# Antibody contacts on an Sm-like protein from Hamiltosporidium

The surface this antibody Fv covers is mostly β-strand, with a few loop residues, on a putative U6 snRNA-associated Sm-like protein from Hamiltosporidium. It includes a lysine-bearing edge, exposed phenylalanines and a pair of neighbouring acidic residues.

Target sequence: MYPLTLIRISKGKNIEVELKNNDIYEGQLIECDLLMNMHLSTVVVKSLSKDPYFLEDCFLKGSVIKFVKLKENAMNKQEILEKRSQKNKVK

Starting Fv: VH: EVKLVESGGGLVKPGGSLKLSCAASGFTLSDYAMSWVRQTADKRLEWVASIFINGATKYSGSVKGRFTISRDIARNILYLQMSSLRSEDTAMYYCARADKYTRALEYWGQGTLVTVSA VL: DVVVTQTPLSLPVSLGDQASISCRSSQSLLLGFGLIRLEWYLQKPGQSPKLLIYKASDRASGVPDRFSGSGSGTDFTLKISRVEAEDLGVYYCFQTYQTPYTFGGGTKLEIK

Co-folded model of the target and the binder:
């Protein structure tokens, strides 16, 4: 399991979250708080027993999360520059 | 500089097919959700389709089953394959890049005109 | 489906007037962490649409502060405090809460 700090800096990126019930949620991380509660956007939910389905937005309690899989190179140079560009937007 | 350039529009007969392209520069296409939005002559805007970072696709009801959104990540090109075209598909077609956080369409191309007429 | 209804359809103004445009959603567009899935776009004559406001109230880069957005549930308003010639065109609200994503019908801001 990744440190919480590394998960939180992956906002805006596609991530994979496996729940304790073994369902897999793949979508874009919008927000993650210090209790690992998460808001994922545009999520495909995959289960062993069901066809995949889509959720526009999904809120997961940290207590139901088993694993978080971050995409490789989550903090490469270009990703850092992209995050700086987004932060330069006027509030 | 982020830039989106649509091409492939033209005149087609009803029932025909056409493939639109959106060449992206200044960013990596696979890092953002991408959308097609069309504008009819009466100036109404209609969201047509989106492809999300995870590869999921969504379509408006008016085009589902007839249009396919796709992307060529190596060439940084977004596509809209249109089939079974109808006169109501006549519109200016824009591609747009969504913000990672808000889904707002921050950048738009200039559009490419599709005319469906007998 | 989420329906957004925009009023008025035409808004004639004199330069320097305040303008106000309404967008009403068939359901709340508010999500957790303060996120609101409502945007405003301006299309000037001969141009592509451009983002003005996101999250109902946040100005996009380069948008003058005479533009302001408000609303947090189903009722949203775009205000222009002093209309300038460069503000003329068609304004659209857009919801991205739920697919199919939907635009309002547009409001044409034009000189009296």
């Amino acid at each position: 399991m990744y440190p919480l700090t590394l998960i939180r800096i992956s906002k805006g990126k596609n991530i994979e979250v496996e729940l304790k019930n073994n369902d897999i949620y793949e979508g874009q991380l919008i927000e993650c708080d210090l209790l690992m509660n998460m808001h994922l956007s545009t999520v495909v939910v995959k289960s062993l027993s069901k066809d995949p389905y889509f959720l526009e937005d999904c809120f997961l309690k940290g207590s139901v999360i088993k694993f978080v899989k971050l995409k490789e190179n989550a903090m490469n140079k270009q990703e850092i520059l992209e995050k700086r560009s987004q932060k330069n937007k006027v509030k | 500089e982020v830039k989106l350039v649509e091409s492939g529009g033209g005149l087609v007969k009803p029932g025909g097919s056409l493939k639109l392209s959106c060449a992206a520069s200044g960013f990596t296409l696979s890092d953002y959700a991408m959308s097609w939005v069309r504008q009819t002559a009466d100036k109404r805007l209609e969201w047509v389709a989106s492809i999300f970072i995870n590869g999921a696709t969504k379509y408006s009801g008016s085009v589902k089953g007839r249009f396919t959104i796709s992307r060529d990540i190596a060439r940084n090109i977004l596509y809209l394959q249109m089939s079974s075209l109808r006169s109501e598909d006549t519109a200016m077609y824009y591609c747009a890049r969504a913000d990672k956080y808000t889904r707002a369409l921050e950048y738009w191309g200039q559009g490419t005109l599709v005319t469906v007429s007998a | 489906d989420v329906v957004v209804t925009q009023t008025p359809l035409s808004l004639p103004v004199s330069l320097g007037d305040q303008a106000s445009i309404s967008c009403r959603s068939s359901q709340s567009l508010l999500l957790g962490f303060g996120l609101i899935r409502l945007e405003w776009y301006l299309q000037k004559p001969g141009q592509s649409p451009k983002l003005l406001i996101y999250k109902a109230s946040d100005r996009a880069s380069g948008v003058p502060d005479r533009f302001s957005g408000s609303g947090s549930g189903t009722d949203f308003t775009l205000k222009i405090s002093r209309v300038e010639a460069e503000d003329l065109g068609v304004y659209y609200c857009f919801q991205t809460y739920q697919t199919p994503y939907t635009f309002g019908g547009g409001t044409k801001l034009e000189i009296k």

Numbering runs sequentially along each chain and follows no antibody scheme. All structures and outcomes here come from computation, with no assay behind them.

At the start, heavy-chain CDR-H2 lies over target N14, E26, Q28, T42 and F54, while CDR-H3 reaches from target G12 to the acidic pair, E56 and D57. The light-chain loops meet that same pair and the area around target F59. Each round edits the parent sequence, meaning the best design so far, and is judged against it.

## The heavy-chain loops and their light-chain neighbours

Round 1 makes heavy-chain I53L and Y101M. The isoleucine rests against target N14 and Q28, and the tyrosine only grazes target I30. The predicted affinity conferred by the pair exceeds that of the parent sequence, so both edits are carried forward. The leucine adds target K13 to the existing contacts, and the methionine lies against target K11 and I30. Closer coverage of this edge probably helps, though neither edit can be credited separately.

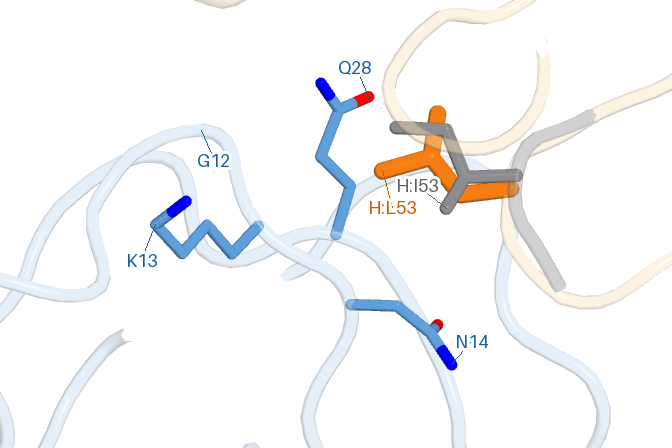
Heavy-chain I53L beside target K13, N14 and Q28, with the old side chain gray, the new one orange and target residues blue. These views use one predicted model apiece and draw its polar contacts as dashes; the discussion ignores those that don't recur across predictions.

In round 2, the binder is altered by heavy-chain N54T and light-chain R37T. The asparagine hydrogen-bonds to the backbone of target E26 and T42, and the arginine forms a salt bridge with target D57. The modelled grip is greatly loosened. No reliable pose emerges, so I can only infer that threonine is a poor stand-in for the amide, the positive charge or both.

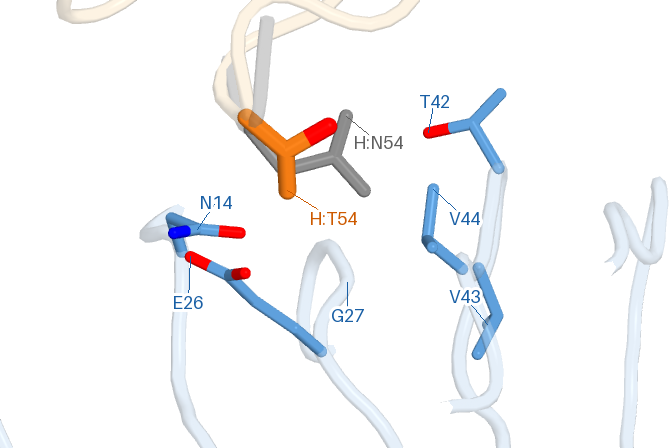
Heavy-chain N54T, overlaid on the parent pose near target E26 and T42.

Round 3 pairs light-chain G32I and T99N. The glycine just brushes target F59, while the threonine hydrogen-bonds to target E56 through both backbone and side chain. Relative to the parent sequence, predicted binding deteriorates sharply. The Fv cannot be placed with confidence, which leaves crowding by isoleucine and disturbed bonding to target E56 as untested explanations.

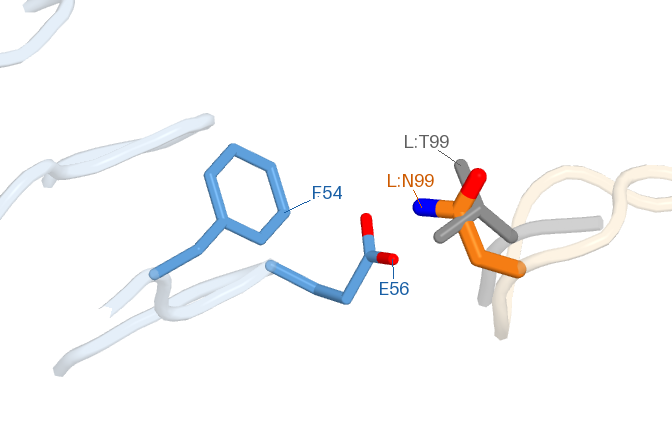
Light-chain T99N, overlaid on the parent pose near target F54 and E56.

## CDR-H3 and the acidic pair

Round 4 combines heavy-chain R103F with light-chain L31N and Y97L. The arginine forms salt bridges with target E56 and D57 and hydrogen-bonds to target S41 and the E56 backbone. The leucine touches target D57 and F59, and the tyrosine skims the acidic pair. The computed affinity of this combination trails that of the parent sequence.

The new phenylalanine settles against target Q28, I30, S41 and T42. Light-chain N31 hydrogen-bonds to target D57, light-chain L97 stays peripheral, and light-chain T99 loses its side-chain bond to target E56. The new contacts apparently fail to repay the loss of the charged network.

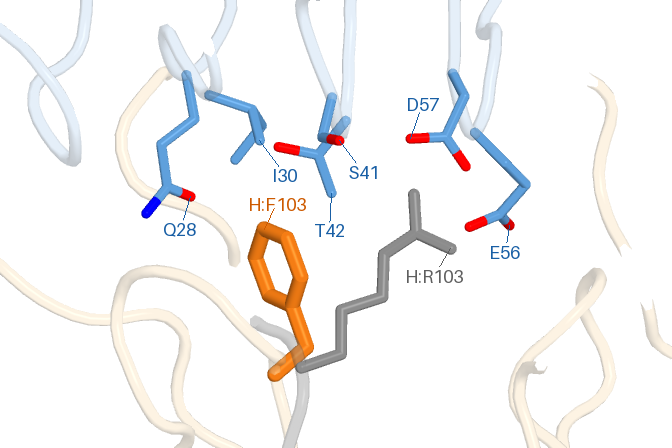
Heavy-chain R103F among target Q28, I30, S41, T42, E56 and D57.

Round 5 alters the binder by heavy-chain R103Y alone, replacing the same partner of target S41, E56 and D57. The predicted grip is much loosened, and no dependable structure results. This isolates the arginine's importance, plausibly because tyrosine can donate a hydrogen bond but offers the carboxylates no positive charge.

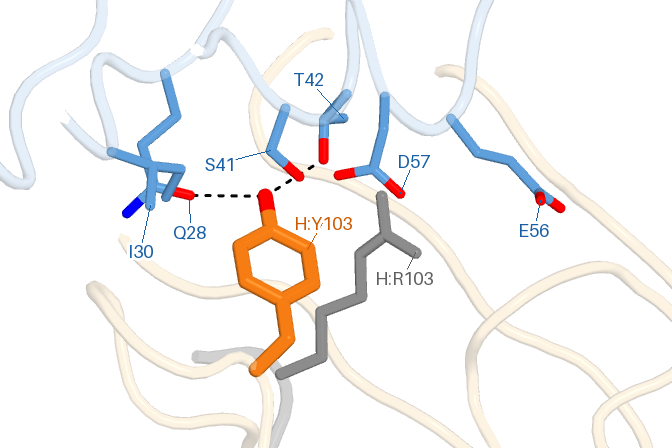
Heavy-chain R103Y with target S41, E56 and D57.

## Target F54, the strand backbone and the lysine edge

Round 6 makes heavy-chain K58R, where the lysine lies against target F54. Relative to the parent sequence, predicted binding improves, and the edit is kept. Arginine touches the same residue, so the contacts alone do not explain the gain. Its flat guanidinium group may suit the aromatic ring better than lysine's amine does.

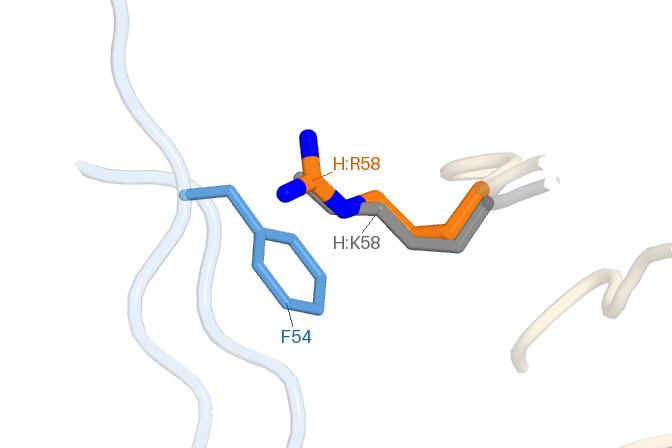
Heavy-chain K58R next to target F54.

Round 7 brings heavy-chain N54H with light-chain Q98H and T99R. The asparagine bonds to the backbone of target E26 and T42, the glutamine grazes target E56, and the threonine hydrogen-bonds to that glutamate. The expected affinity trails that of the parent sequence by a wide margin.

Heavy-chain H54 keeps only the bond to target T42, and light-chain H98 has no stable contact. Light-chain R99 trades the threonine's hydrogen bonds for a salt bridge with target E56, while heavy-chain L53 loses target K13 and N14. Extra charge pairing seems unable to compensate for a disturbed fit.

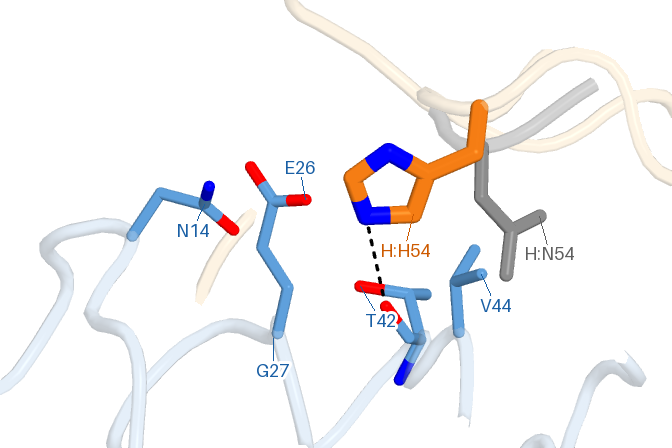
Heavy-chain N54H near target E26, T42 and V44, with the parent overlaid on the new pose.

In round 8, the binder is altered by heavy-chain K100Y and light-chain G32D and Y97K. The old lysine makes a backbone hydrogen bond to target Q28, the glycine brushes target F59, and the old tyrosine skims the acidic pair. The modelled grip is tightened, and all three edits join the parent sequence.

Heavy-chain Y100 gives up the backbone bond and lies across target K11, G12 and I30, while heavy-chain M101 loses target K11. Light-chain D32 rests against target F59, and light-chain K97 remains marginal. Swapping a positive charge for a ring beside the target's lysines is a plausible benefit, but the edits were not separated.

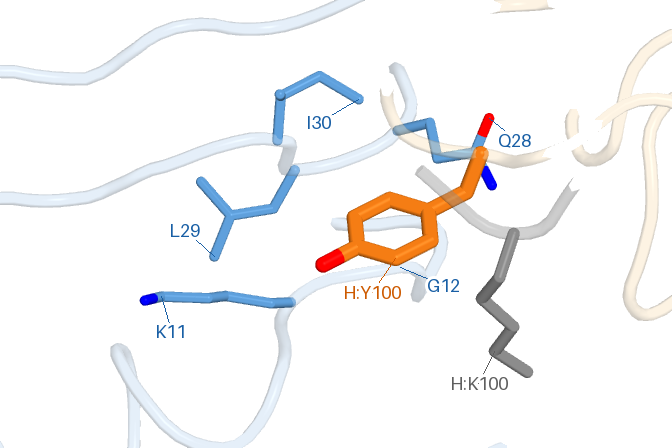
Heavy-chain K100Y with target K11, G12, Q28 and I30.

Round 9 tests heavy-chain N54W by itself, replacing the amide that bonds to the backbone of target E26 and T42. Against the parent sequence, computed binding deteriorates severely. Tryptophan spreads over target N14, E26, G27 and V44 and keeps the T42 bond, but the E26 bond goes, and heavy-chain A56 leaves target F54. Hydrogen-bond geometry and size appear to matter more here than broad contact.

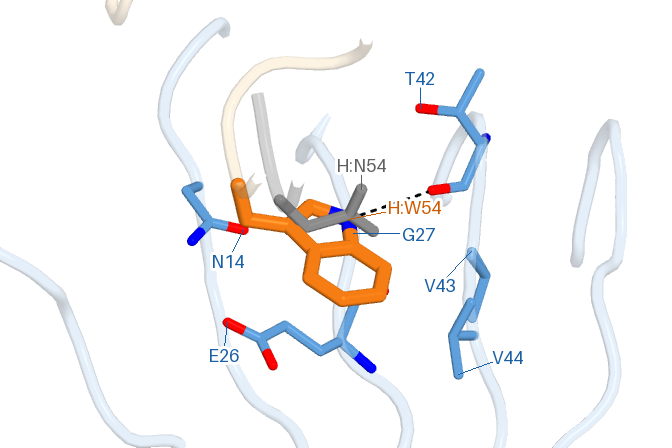
Heavy-chain N54W among target N14, E26, G27, T42 and V44.

## Charged and aromatic contacts across both chains

Round 10 makes heavy-chain R103H with light-chain D32E and R37E. Both arginines pair with target D57, the heavy-chain one also with target E56, and the aspartate touches target F59. The predicted affinity falls far short of the parent sequence's. There is no trustworthy pose to inspect, but removing both positive charges and placing a glutamate near the acidic pair would probably cause repulsion.

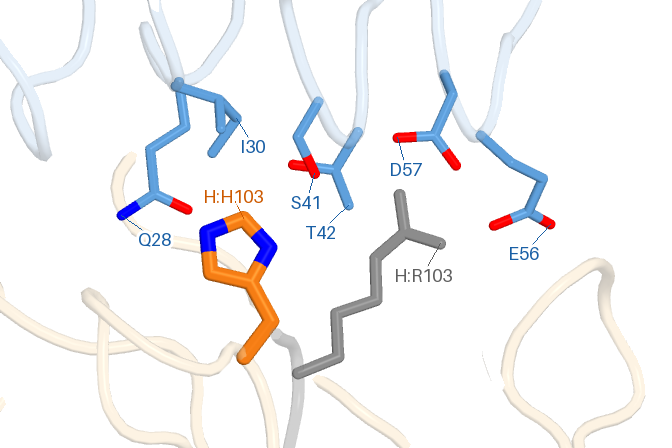
Heavy-chain R103H, overlaid on the parent pose near target S41, E56 and D57.

Round 11 alters the binder by heavy-chain R58Y and Y100F. The arginine sits against target F54, and the old tyrosine covers target K11, G12 and I30. The computed grip is markedly loosened.

Heavy-chain F100 retains those contacts, whereas heavy-chain Y58 leaves target F54 and scarcely reaches target T42. Heavy-chain F52 also loses target F54, and heavy-chain L53 loses target K13 and N14. That pattern casts suspicion on the arginine's replacement, although the missing hydroxyl could contribute.

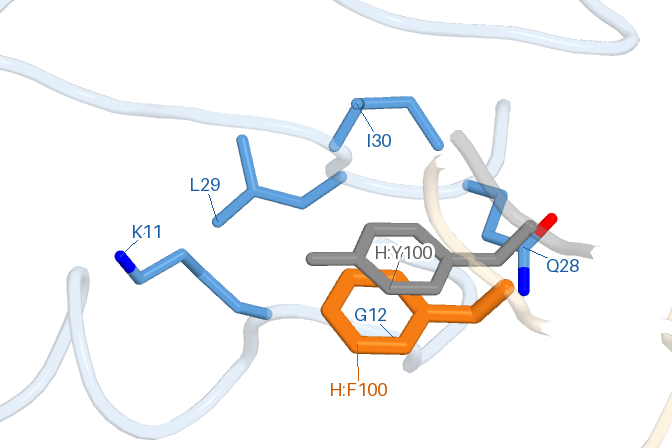
Heavy-chain Y100F with target K11, G12 and I30.

Round 12 combines heavy-chain F52Q and L53H with light-chain R37K. The phenylalanine contacts target T42 and F54, the leucine target K13, N14 and Q28, and the arginine target D57. Relative to the parent sequence, predicted binding deteriorates steeply. The complex is too uncertain to read. More polar side chains may spoil CDR-H2 packing, and lysine may lack the arginine's reach.

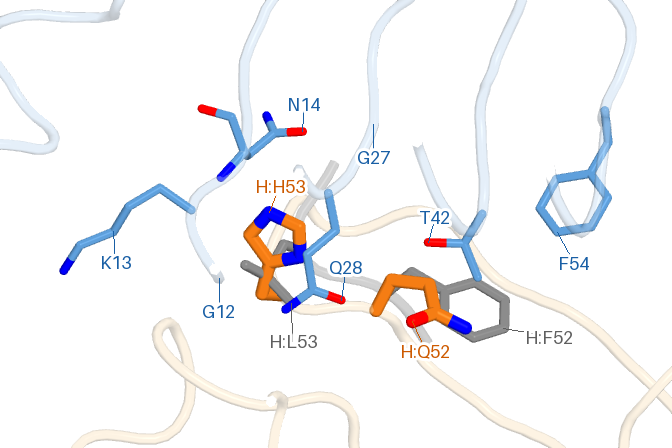
Heavy-chain L53H and F52Q, overlaid on the parent pose near target K13, N14, Q28, T42 and F54.

Round 13 introduces heavy-chain N54S with light-chain L35F and R37N. The old asparagine bonds to the backbone of target E26 and T42, the leucine grazes target H39, and the arginine pairs with target D57. The modelled affinity lags far behind that of the parent sequence. No convincing placement is found, and my guess is that the shorter polar side chains cannot reach the former partners.

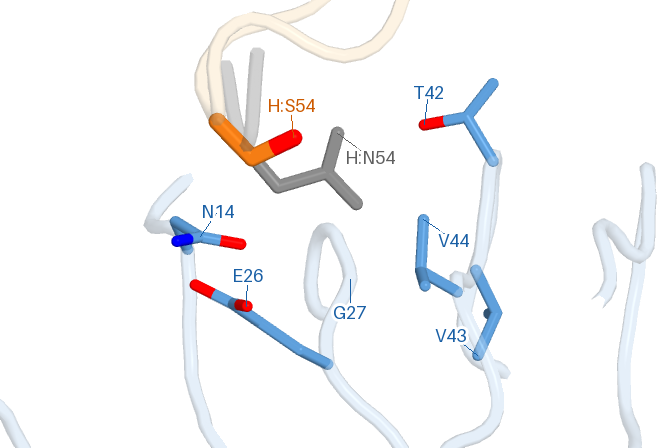
Heavy-chain N54S, overlaid on the parent pose near target E26 and T42.

## From the strand backbone across to CDR-L1

In round 14, the binder is altered by heavy-chain N54Q and Y100L. The asparagine bridges the backbone of target E26 and T42, and the tyrosine covers target K11, G12 and I30. The predicted grip is greatly loosened.

Glutamine preserves the backbone bonds and adds target V44. Leucine keeps target G12 and makes a backbone bond to target Q28, but loses target K11 and I30. The cost may come from that lost coverage, from strain in fitting a longer amide, or both.

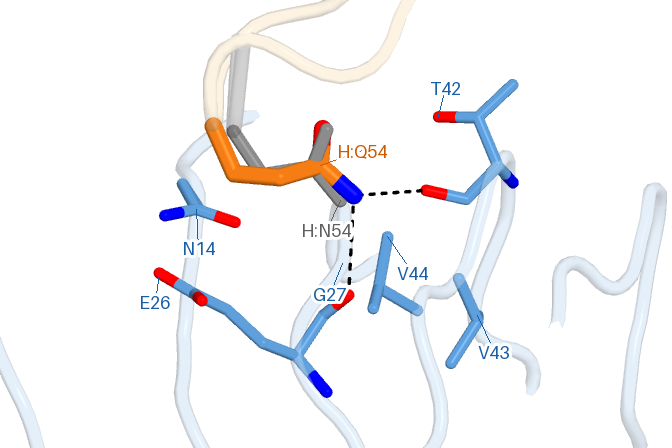
Heavy-chain N54Q with target E26, T42 and V44.

Round 15 makes only heavy-chain R103I, at the arginine that engages target S41, E56 and D57. Compared with the parent sequence, expected binding deteriorates sharply. Isoleucine makes only glancing contact with target I30 and S41, and heavy-chain Y100 slips off target I30. A short, nonpolar side chain presumably leaves the acidic pair without an important partner.

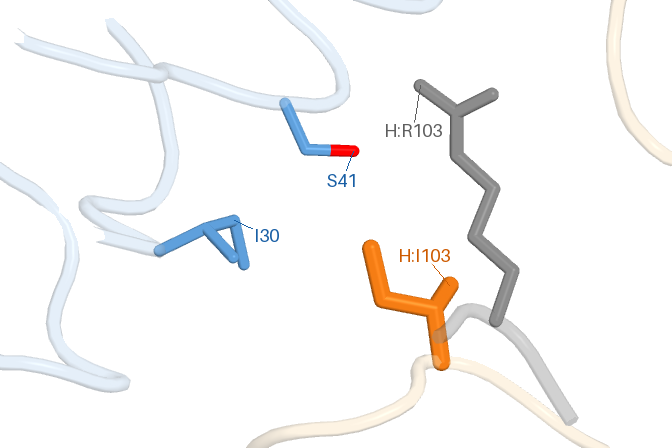
Heavy-chain R103I near target I30 and S41, with the parent overlaid on the new pose.

Round 16 makes light-chain D32G, F33H and R37N. The aspartate and phenylalanine both touch target F59, and the arginine pairs with target D57. The predicted affinity conferred by these edits trails that of the parent sequence.

Glycine hardly reaches target F59, histidine lies against target E31 and H39, and asparagine finds no steady partner. Target E56 also loses its salt bridge with heavy-chain R103 and its hydrogen bond with light-chain Y101. A poorer hold on both the target's ring and its acidic pair is the likely cause.

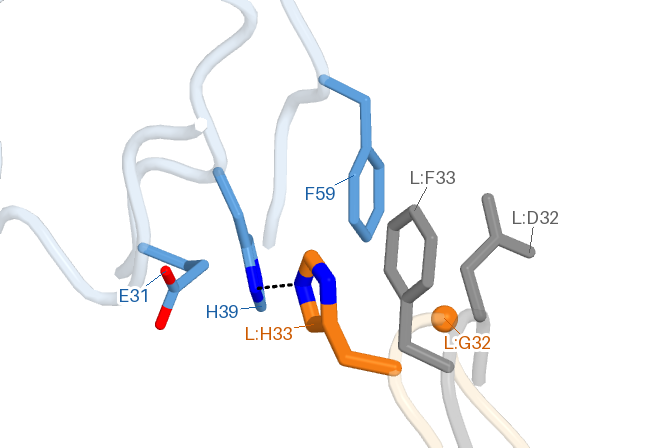
Light-chain F33H and D32G near target E31, H39 and F59, with the parent overlaid on the new pose.

Round 17 alters the binder by heavy-chain Y100L and light-chain D32Y. The old tyrosine spans target K11, G12 and I30, and the aspartate meets target F59. The modelled grip is loosened.

Leucine again loses target K11 and I30, while light-chain Y32 spreads over target H39, D57, C58 and F59. Together with round 14, this suggests that the lysine edge prefers a ring to leucine, though neither round isolates that edit.

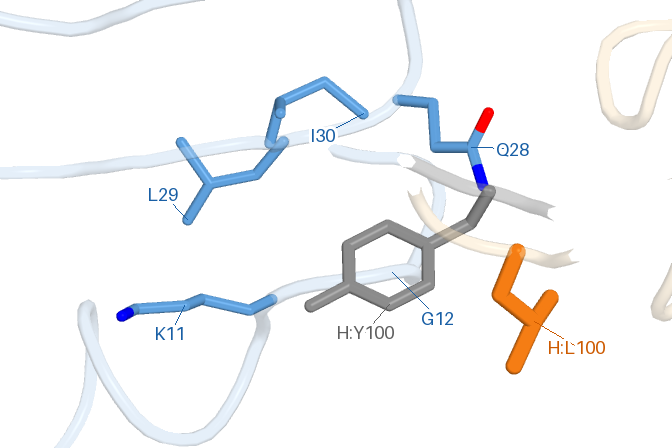
Heavy-chain Y100L with target K11, G12, Q28 and I30.

## The whole interface

The best design is the one from round 8, carrying heavy-chain I53L, K58R, K100Y and Y101M with light-chain G32D and Y97K. It is predicted to bind far better than the starting Fv, and its interface is modelled with confidence.

Final Fv: VH: EVKLVESGGGLVKPGGSLKLSCAASGFTLSDYAMSWVRQTADKRLEWVASIFLNGATRYSGSVKGRFTISRDIARNILYLQMSSLRSEDTAMYYCARADYMTRALEYWGQGTLVTVSA VL: DVVVTQTPLSLPVSLGDQASISCRSSQSLLLDFGLIRLEWYLQKPGQSPKLLIYKASDRASGVPDRFSGSGSGTDFTLKISRVEAEDLGVYYCFQTKQTPYTFGGGTKLEIK

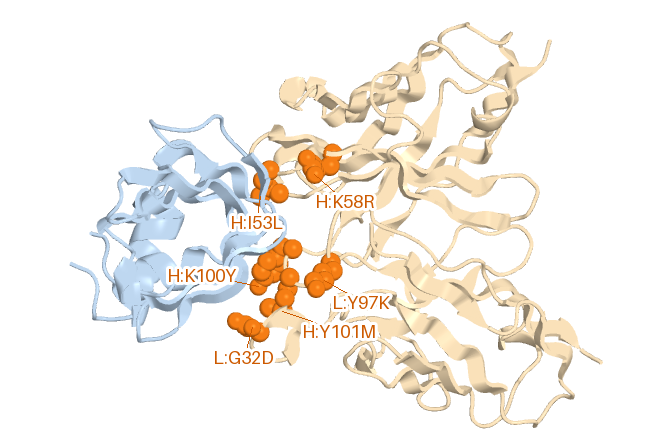
The final complex, with the target pale blue, the binder pale orange and side chains that differ from the start as orange spheres.

The predictions favor positive charge and hydrogen-bond donors facing target E56 and D57. Heavy-chain R103 is the clearest case, since tyrosine and isoleucine each do great damage alone. Light-chain R37 and T99 also look worth keeping, although they were only changed alongside other residues.

Against the backbone of target E26 and T42, the favored residue is the compact amide of heavy-chain N54. Every design replacing it fares far worse, with tryptophan the only replacement tested alone. Around target F54, arginine is preferred to lysine at heavy-chain 58, alongside the ring of heavy-chain F52.

On evidence from combined edits, the target's lysine edge and I30 suit the uncharged bulk of heavy-chain L53, Y100 and M101, while light-chain D32 and F33 cover target F59. The predictions argue against stripping positive charge from beside the acidic pair, resizing heavy-chain N54, or giving up well-placed polar bonds for broader contact.